Scientist: The target is UPF0212 protein TSIB_1358 from Thermococcus sibiricus. The site spans several strands, nearby loops and a helix, and the binder is an antibody Fv.

Target: MGDYIVVLEAPIIVREVESADDAINVAVSKVAKALNKEKLDFVRVEIGYSQCPVCGSPFESAFVIGNVGLVGIYLTLKVFNAQSLEHAERIAKAVVGKALKKVPLKVFEIKEFHDGKEEGIELNNHKNEF

Starting design: VH: EVQLVQSGAEVKKPGASVKVSCKASGYTFTSYNIHWVRQAPGQGLEWIGYINPDKGTTTYRRKFQGRVTMTADTSTSTVYMELSSLRSEDTAVYYCARDAQAGAGDGFDYWGQGTLVTVSS VL: DVQVTQSPSSLSASVGDRVTITCRSSQSLLDLNLDRYISWYLHKPGKAPQLLIYEASNRASGVPDRFSGSGSGTDFTLTISSLQPEDFATYYCQQGGLFWSTFGQGTKVEIK

Backbone model:
């Protein structure tokens, strides 16, 4: 059993946006509303950074073409009393995926931690199978 | 006990590079990120970036992008920070610090003793 | 780029005084739960910084209960309820994230 911090990478598509900043604002608002509806307001939401393929300089992960935006959103949550790292990953993806339907979620980072318990997903240990 | 032990003071000329080491002990090295922070004389703390020693992935403050390189050696539990093209304003005490909660940058619970880097003509 | 600004830059106080230091984030957009990544440090010359508060309000291990943190959104405070001789130092707030971190400019607390 262990406690895990899971960071998920979420590509968010937004429409009717005119700039990267506009796309970012709309994407964060959309994600925030979806998480709040599922009572996941403890999930940390951040904009990602990408590197320019030519010069390597970092820029916010937002791209707009034809008034459609693609925004890289990063979601951090804690999973308590998981059987393993893989178990924590499955639970994080399932819980967040329920809020962010049809968004493909990828693990960006996952680490075990031992201190600083706060709000997160608490698993029922005597019913972890089936 | 958790310890971060850094390499000794360095004196460098402008245009040179410096490589500071930070040897970790007393915990699972790959479970925590290592951050680098500096303090120039009479100035506040300045964050430089961090390394995830498990994957070797790095994130650098924009100001240092292109001049800083962080690496980790899991066999020795040691993180390195190399700063190139040194200028006089890079004179500072450089600290390594452990992220209190792995992967999120939630405050630094253990710090190295600091390494003075002096850049002088 | 997120910036955090501390107030005041310095203060003079006596042992036993209540001291309040504020930290304001420049983040003006939807900063969802980033307030959980505000930390406070004590720093004395010749020593490494010491973590006092993490996640805005949690005391780090071994930190006396006279230190407390509070706040949300863009405004955060560190309070020392009864200043002790060992508390004369420079205090820093820090806001962190996956891809960045930033420190306030510091608040020097000096003996009156």

Colleague: All structures and outcomes here are computed, with nothing measured in a lab. Numbering runs sequentially along each chain, following no antibody scheme. The reference is the best design so far, initially this one.

Scientist: Is it true that light L29->S + light G96->Y binds more poorly than the reference?

Colleague: No, predicted binding is comparable. Light L29 only grazes target N25, while the light G96 backbone hydrogen-bonds to target R44. Neither replacement holds a steady contact, so those interactions seem dispensable.

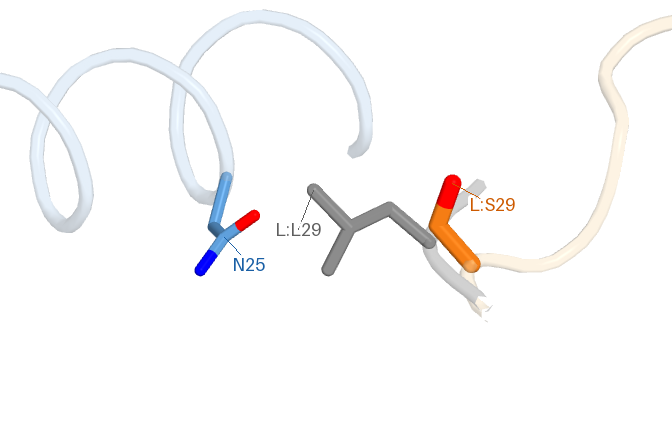
Light L29->S near target N25, with the old side chain gray, the new one orange and the target blue. Each close-up shows one of several predicted models, with close polar atoms joined by dashes; a bond that most other predictions lack is treated as absent in the text.

Scientist: Does light L32->Y + light L34->W + light R36->I leave binding better or worse?

Colleague: Worse, by prediction. Light Y32 keeps target V28 but trades A32 and V45 for S29. The tryptophan leaves target R44 and reaches V28, V45 and I47, while the isoleucine loses arginine's packing on target F42 and salt bridge to E119. The pose shifts, and no single mutation can be blamed.

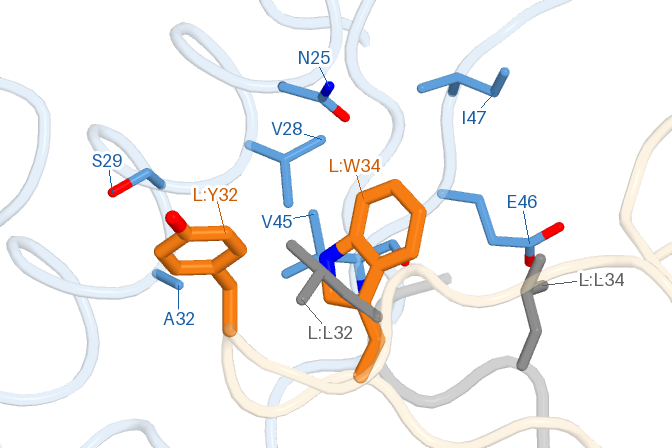
Light L34->W + light L32->Y around target V28, A32 and V45, with the old binder laid onto the new pose.

Scientist: Does the antibody bind better with light G97->R?

Colleague: No, it is predicted to bind about the same. Like glycine, arginine merely brushes target R44 and E46, and its charge finds no salt bridge.

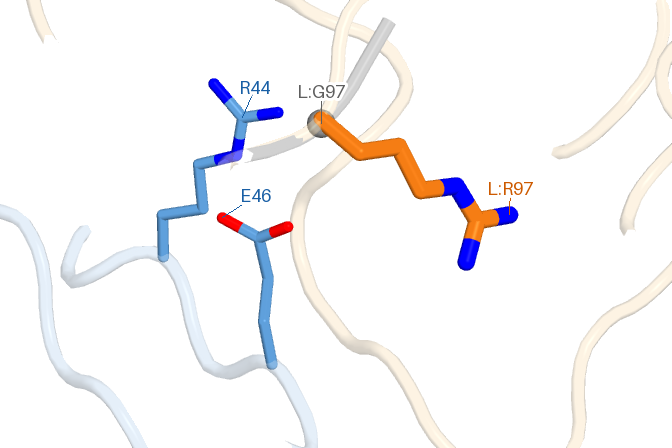
Light G97->R beside target R44 and E46.

Scientist: Does heavy N33->Y + heavy D106->Q + light F99->M bind less or more avidly?

Colleague: Far less avidly, in the prediction. Light F99 rests against target G48, Y49, Y74 and F108, whereas both heavy residues make only marginal contact. Losing a ring from that aromatic patch is a plausible cause, but the mutations come together, and this mutant has no reliable pose to inspect.

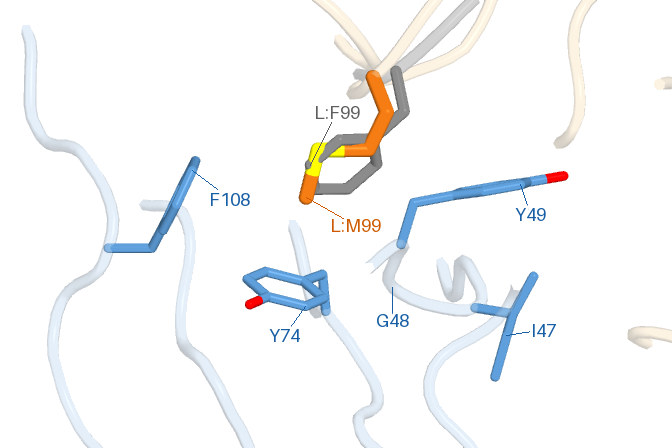
Light F99->M with target G48, Y49, Y74 and F108.

Scientist: Would light L30->Y leave binding unaffected?

Colleague: No, predicted binding rises slightly, and this mutant becomes the reference. Leucine hardly reaches target N25 and V28. Tyrosine packs against target I24 and I47 and hydrogen-bonds to D21, so its larger ring probably spans helix and strand better.

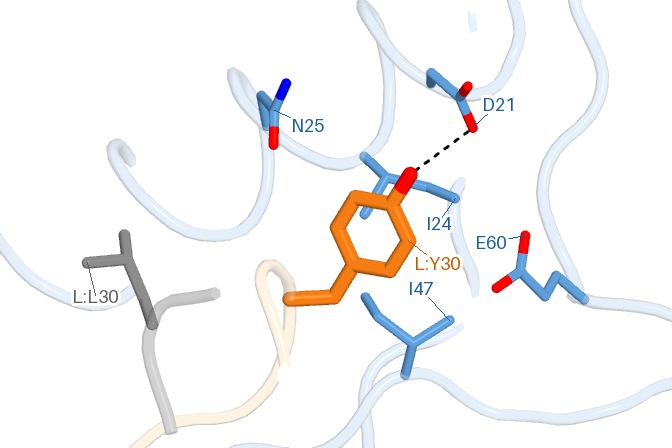
Light L30->Y near target D21, I24 and I47, with the old binder laid onto the new pose.

Scientist: Is light L29->R + light R36->L + light W100->T a poorer binder than this reference?

Colleague: No, modelled binding is comparable. Light R29 forms salt bridges with target D21 and E60, and light T100 meets target Y49, where their predecessors contributed little contact. Light L36 exchanges a bond to target F42 for contacts with R44. Meanwhile light Y30 loses target D21 and I24, perhaps offsetting the gains.

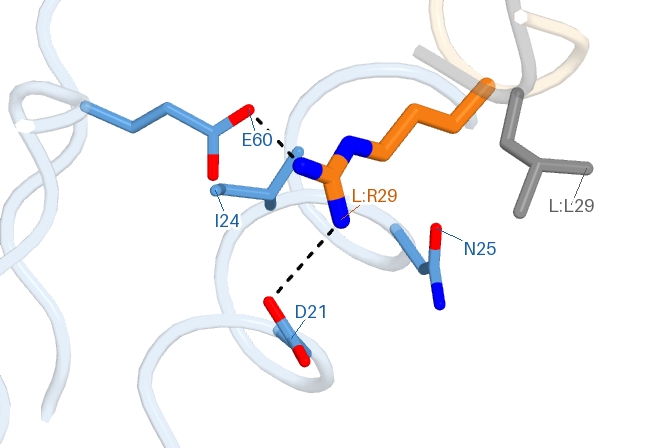
Light L29->R with target D21, I24 and E60.

Scientist: Tell me whether heavy N33->R makes binding better or worse.

Colleague: Neither, as predicted binding looks about equal. A hydrogen bond to target E109 becomes a salt bridge, with no evident benefit from the added charge.

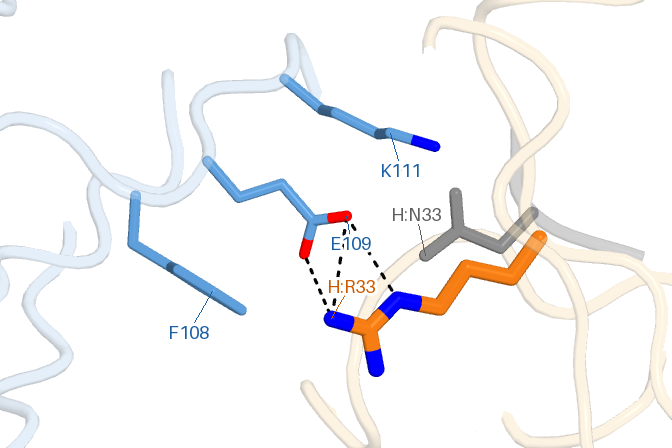
Heavy N33->R near target E109 and K111.

Scientist: Is binding better with light D31->I + light L32->Y?

Colleague: No, it is expected to stay about the same. Isoleucine removes a negative charge beside target E46, but also gives up packing there and a hydrogen bond to the target I47 backbone. Tyrosine keeps target V45 and swaps V28 for A32 and N36. Gains and losses may cancel.

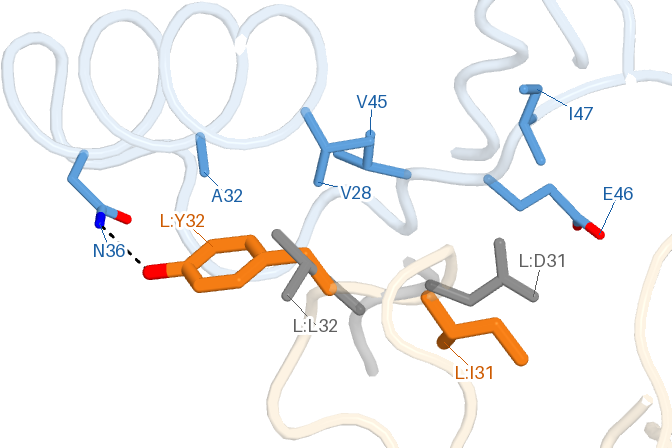
Light L32->Y + light D31->I with target A32, N36, V45 and E46.

Scientist: Does heavy N33->H bind less or more avidly?

Colleague: About equally, by prediction. Histidine preserves the hydrogen bond to target E109 and adds packing against E109 and K111, apparently too little to matter alone.

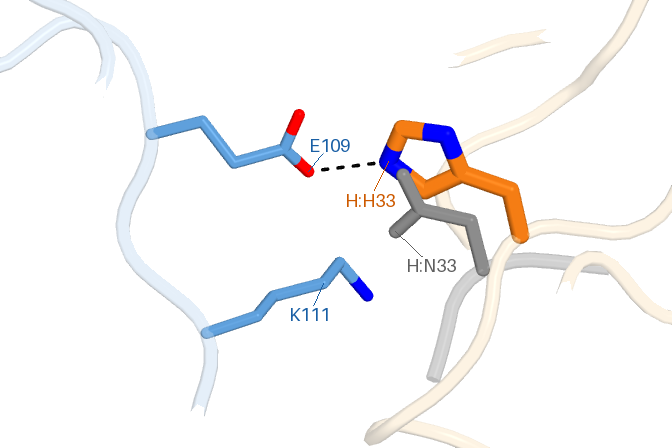
Heavy N33->H beside target E109 and K111.

Scientist: Is binding unaffected by heavy Y32->N + heavy A104->E + light L29->Y?

Colleague: No, predicted binding drops. All three original residues only skim the target. The asparagine makes no steady contact, the glutamate reaches target D115 and G116, and the new tyrosine lies against target I24, V28 and I47. However, the pose shifts and heavy-chain contacts with target E109, P58 and I5 disappear, which may outweigh the additions.

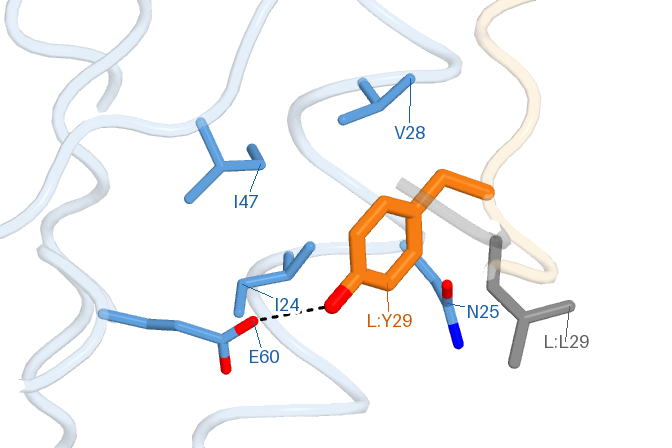
Light L29->Y with target I24, V28, I47 and E60.

Scientist: Does heavy N52->H + heavy K55->I + light D31->K bind more poorly than the reference?

Colleague: No, computed binding is comparable. Histidine retains the hydrogen bonds to target E109 and K111 and adds packing, while isoleucine loses a bond to the target F108 backbone. Light K31 drops the bond to target I47 and touches E46 without forming a salt bridge.

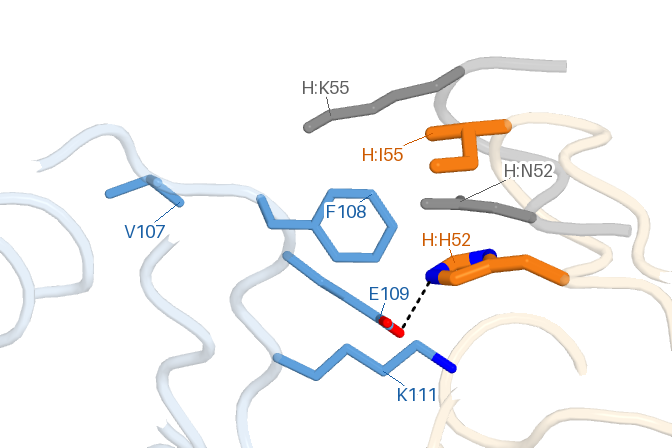
Heavy N52->H + heavy K55->I near target F108, E109 and K111.

Scientist: Is binding better or worse with heavy A102->H?

Colleague: Neither, according to the prediction. Alanine and histidine both sit against target E109 and K111, so the extra bulk finds no new partner.

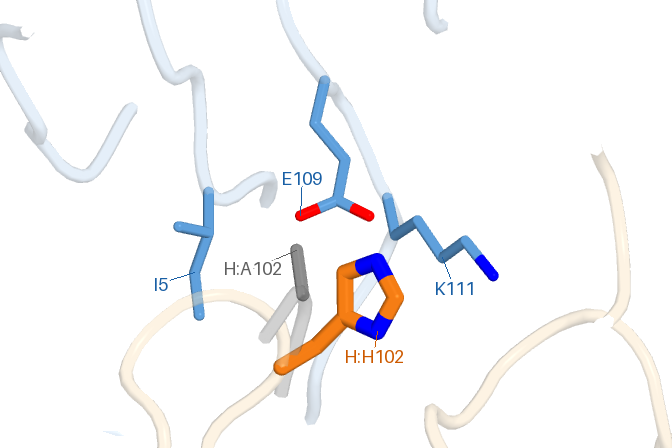
Heavy A102->H with target I5, E109 and K111.

Scientist: Does the antibody bind better with light D31->Y + light W100->N?

Colleague: Yes, predicted binding improves, making this the reference. Tyrosine packs against target E46 without aspartate's like charge. Light W100 had only a glancing contact with that glutamate, and asparagine has no steady one. The pose shifts, and light Y30 gains a backbone hydrogen bond with target I47. Charge relief may help, but the mutants with isoleucine or lysine at light 31 also had it and stayed level. The ring or the loss of tryptophan could therefore matter.

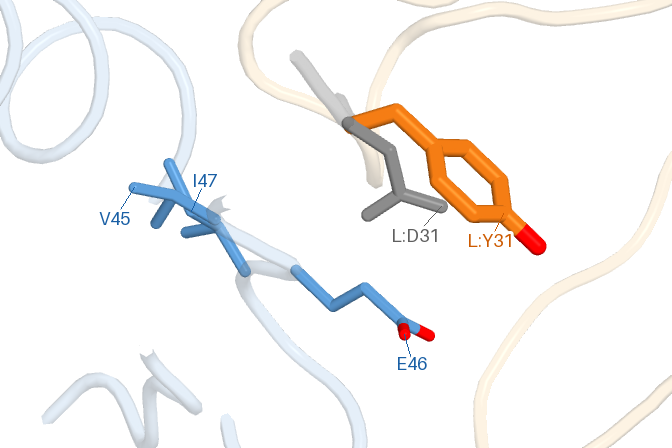
Light D31->Y beside target V45, E46 and I47.

Scientist: Does heavy A102->G + light R36->L bind less or more avidly?

Colleague: About equally, as modelled. Glycine loosens alanine's contact with target I5. Leucine keeps target R44 but loses arginine's contacts with target D41 and F42, suggesting that these contribute little here.

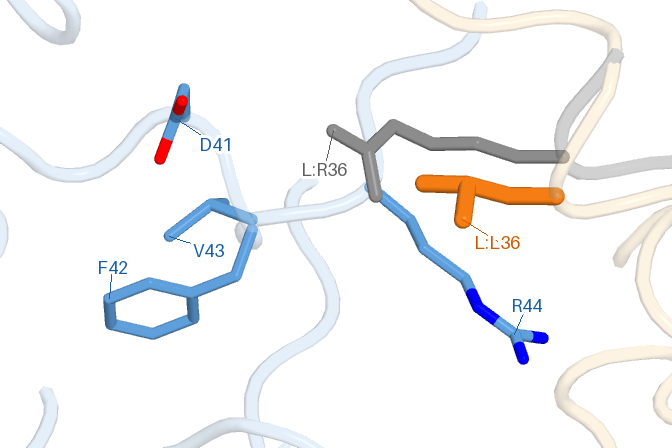
Light R36->L near target D41, F42 and R44.

Scientist: Would heavy N33->H + heavy N52->D + light L29->R leave binding unaffected?

Colleague: No, predicted binding rises, and these mutations are kept. Heavy H33 hydrogen-bonds to and packs against target E109, where asparagine bonded to K111. Heavy D52 replaces hydrogen bonds to both with a salt bridge to target K111, despite lying near the like-charged E109. Light R29 trades packing on target I24 for N25 and a salt bridge to D21. The new charge pairs plausibly help, though neither is isolated. Earlier, the histidine alone and this arginine in another combination brought no gain.

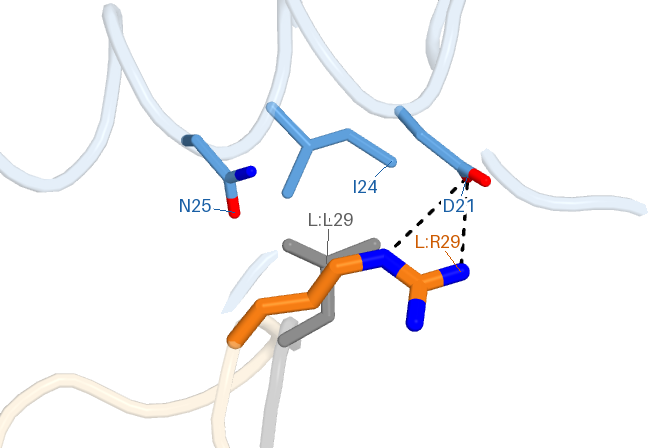
Light L29->R with target D21, I24 and N25.

Scientist: Which design is best overall?

Colleague: That last mutant, which is predicted to bind far better than the start, in a confident pose. It carries heavy N33->H + heavy N52->D + light L29->R + light L30->Y + light D31->Y + light W100->N.

Final design: VH: EVQLVQSGAEVKKPGASVKVSCKASGYTFTSYHIHWVRQAPGQGLEWIGYIDPDKGTTTYRRKFQGRVTMTADTSTSTVYMELSSLRSEDTAVYYCARDAQAGAGDGFDYWGQGTLVTVSS VL: DVQVTQSPSSLSASVGDRVTITCRSSQSRYYLNLDRYISWYLHKPGKAPQLLIYEASNRASGVPDRFSGSGSGTDFTLTISSLQPEDFATYYCQQGGLFNSTFGQGTKVEIK

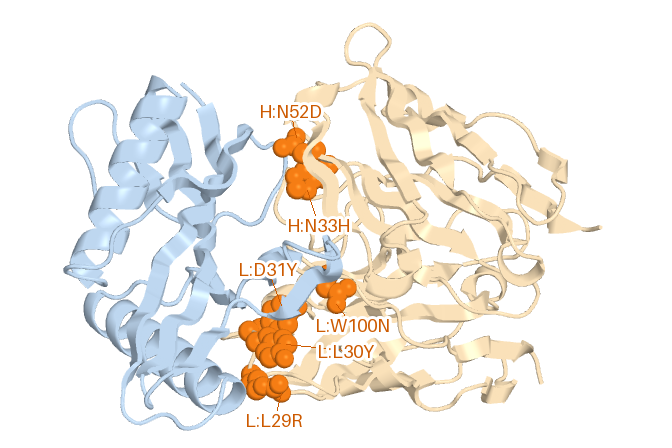
The whole final complex, with the target pale blue, the binder pale orange and side chains that differ from the start as orange spheres.

Scientist: What does this target want from a binder?

Colleague: The predictions favor aromatic and hydrophobic packing from the light chain. That means tyrosine at light 30 against target I24 and I47, tyrosine at light 31 against target E46, and phenylalanine at light 99 among target Y49, Y74 and F108. Light L32 and L98 add packing on target V45 and V7, respectively.

Around this core they favor, in combination, complementary polar residues: light R29 for target D21, heavy D52 for target K111, and a hydrogen-bonding residue at heavy 33 for target E109. Light 97 and heavy 102 tolerate the replacements tried.

They argue against giving up the light F99 ring, or adding bulky aromatics at light 29 or 34, although each warning comes from a mutant with several changes. New contacts seem of little value when established ones are lost in return.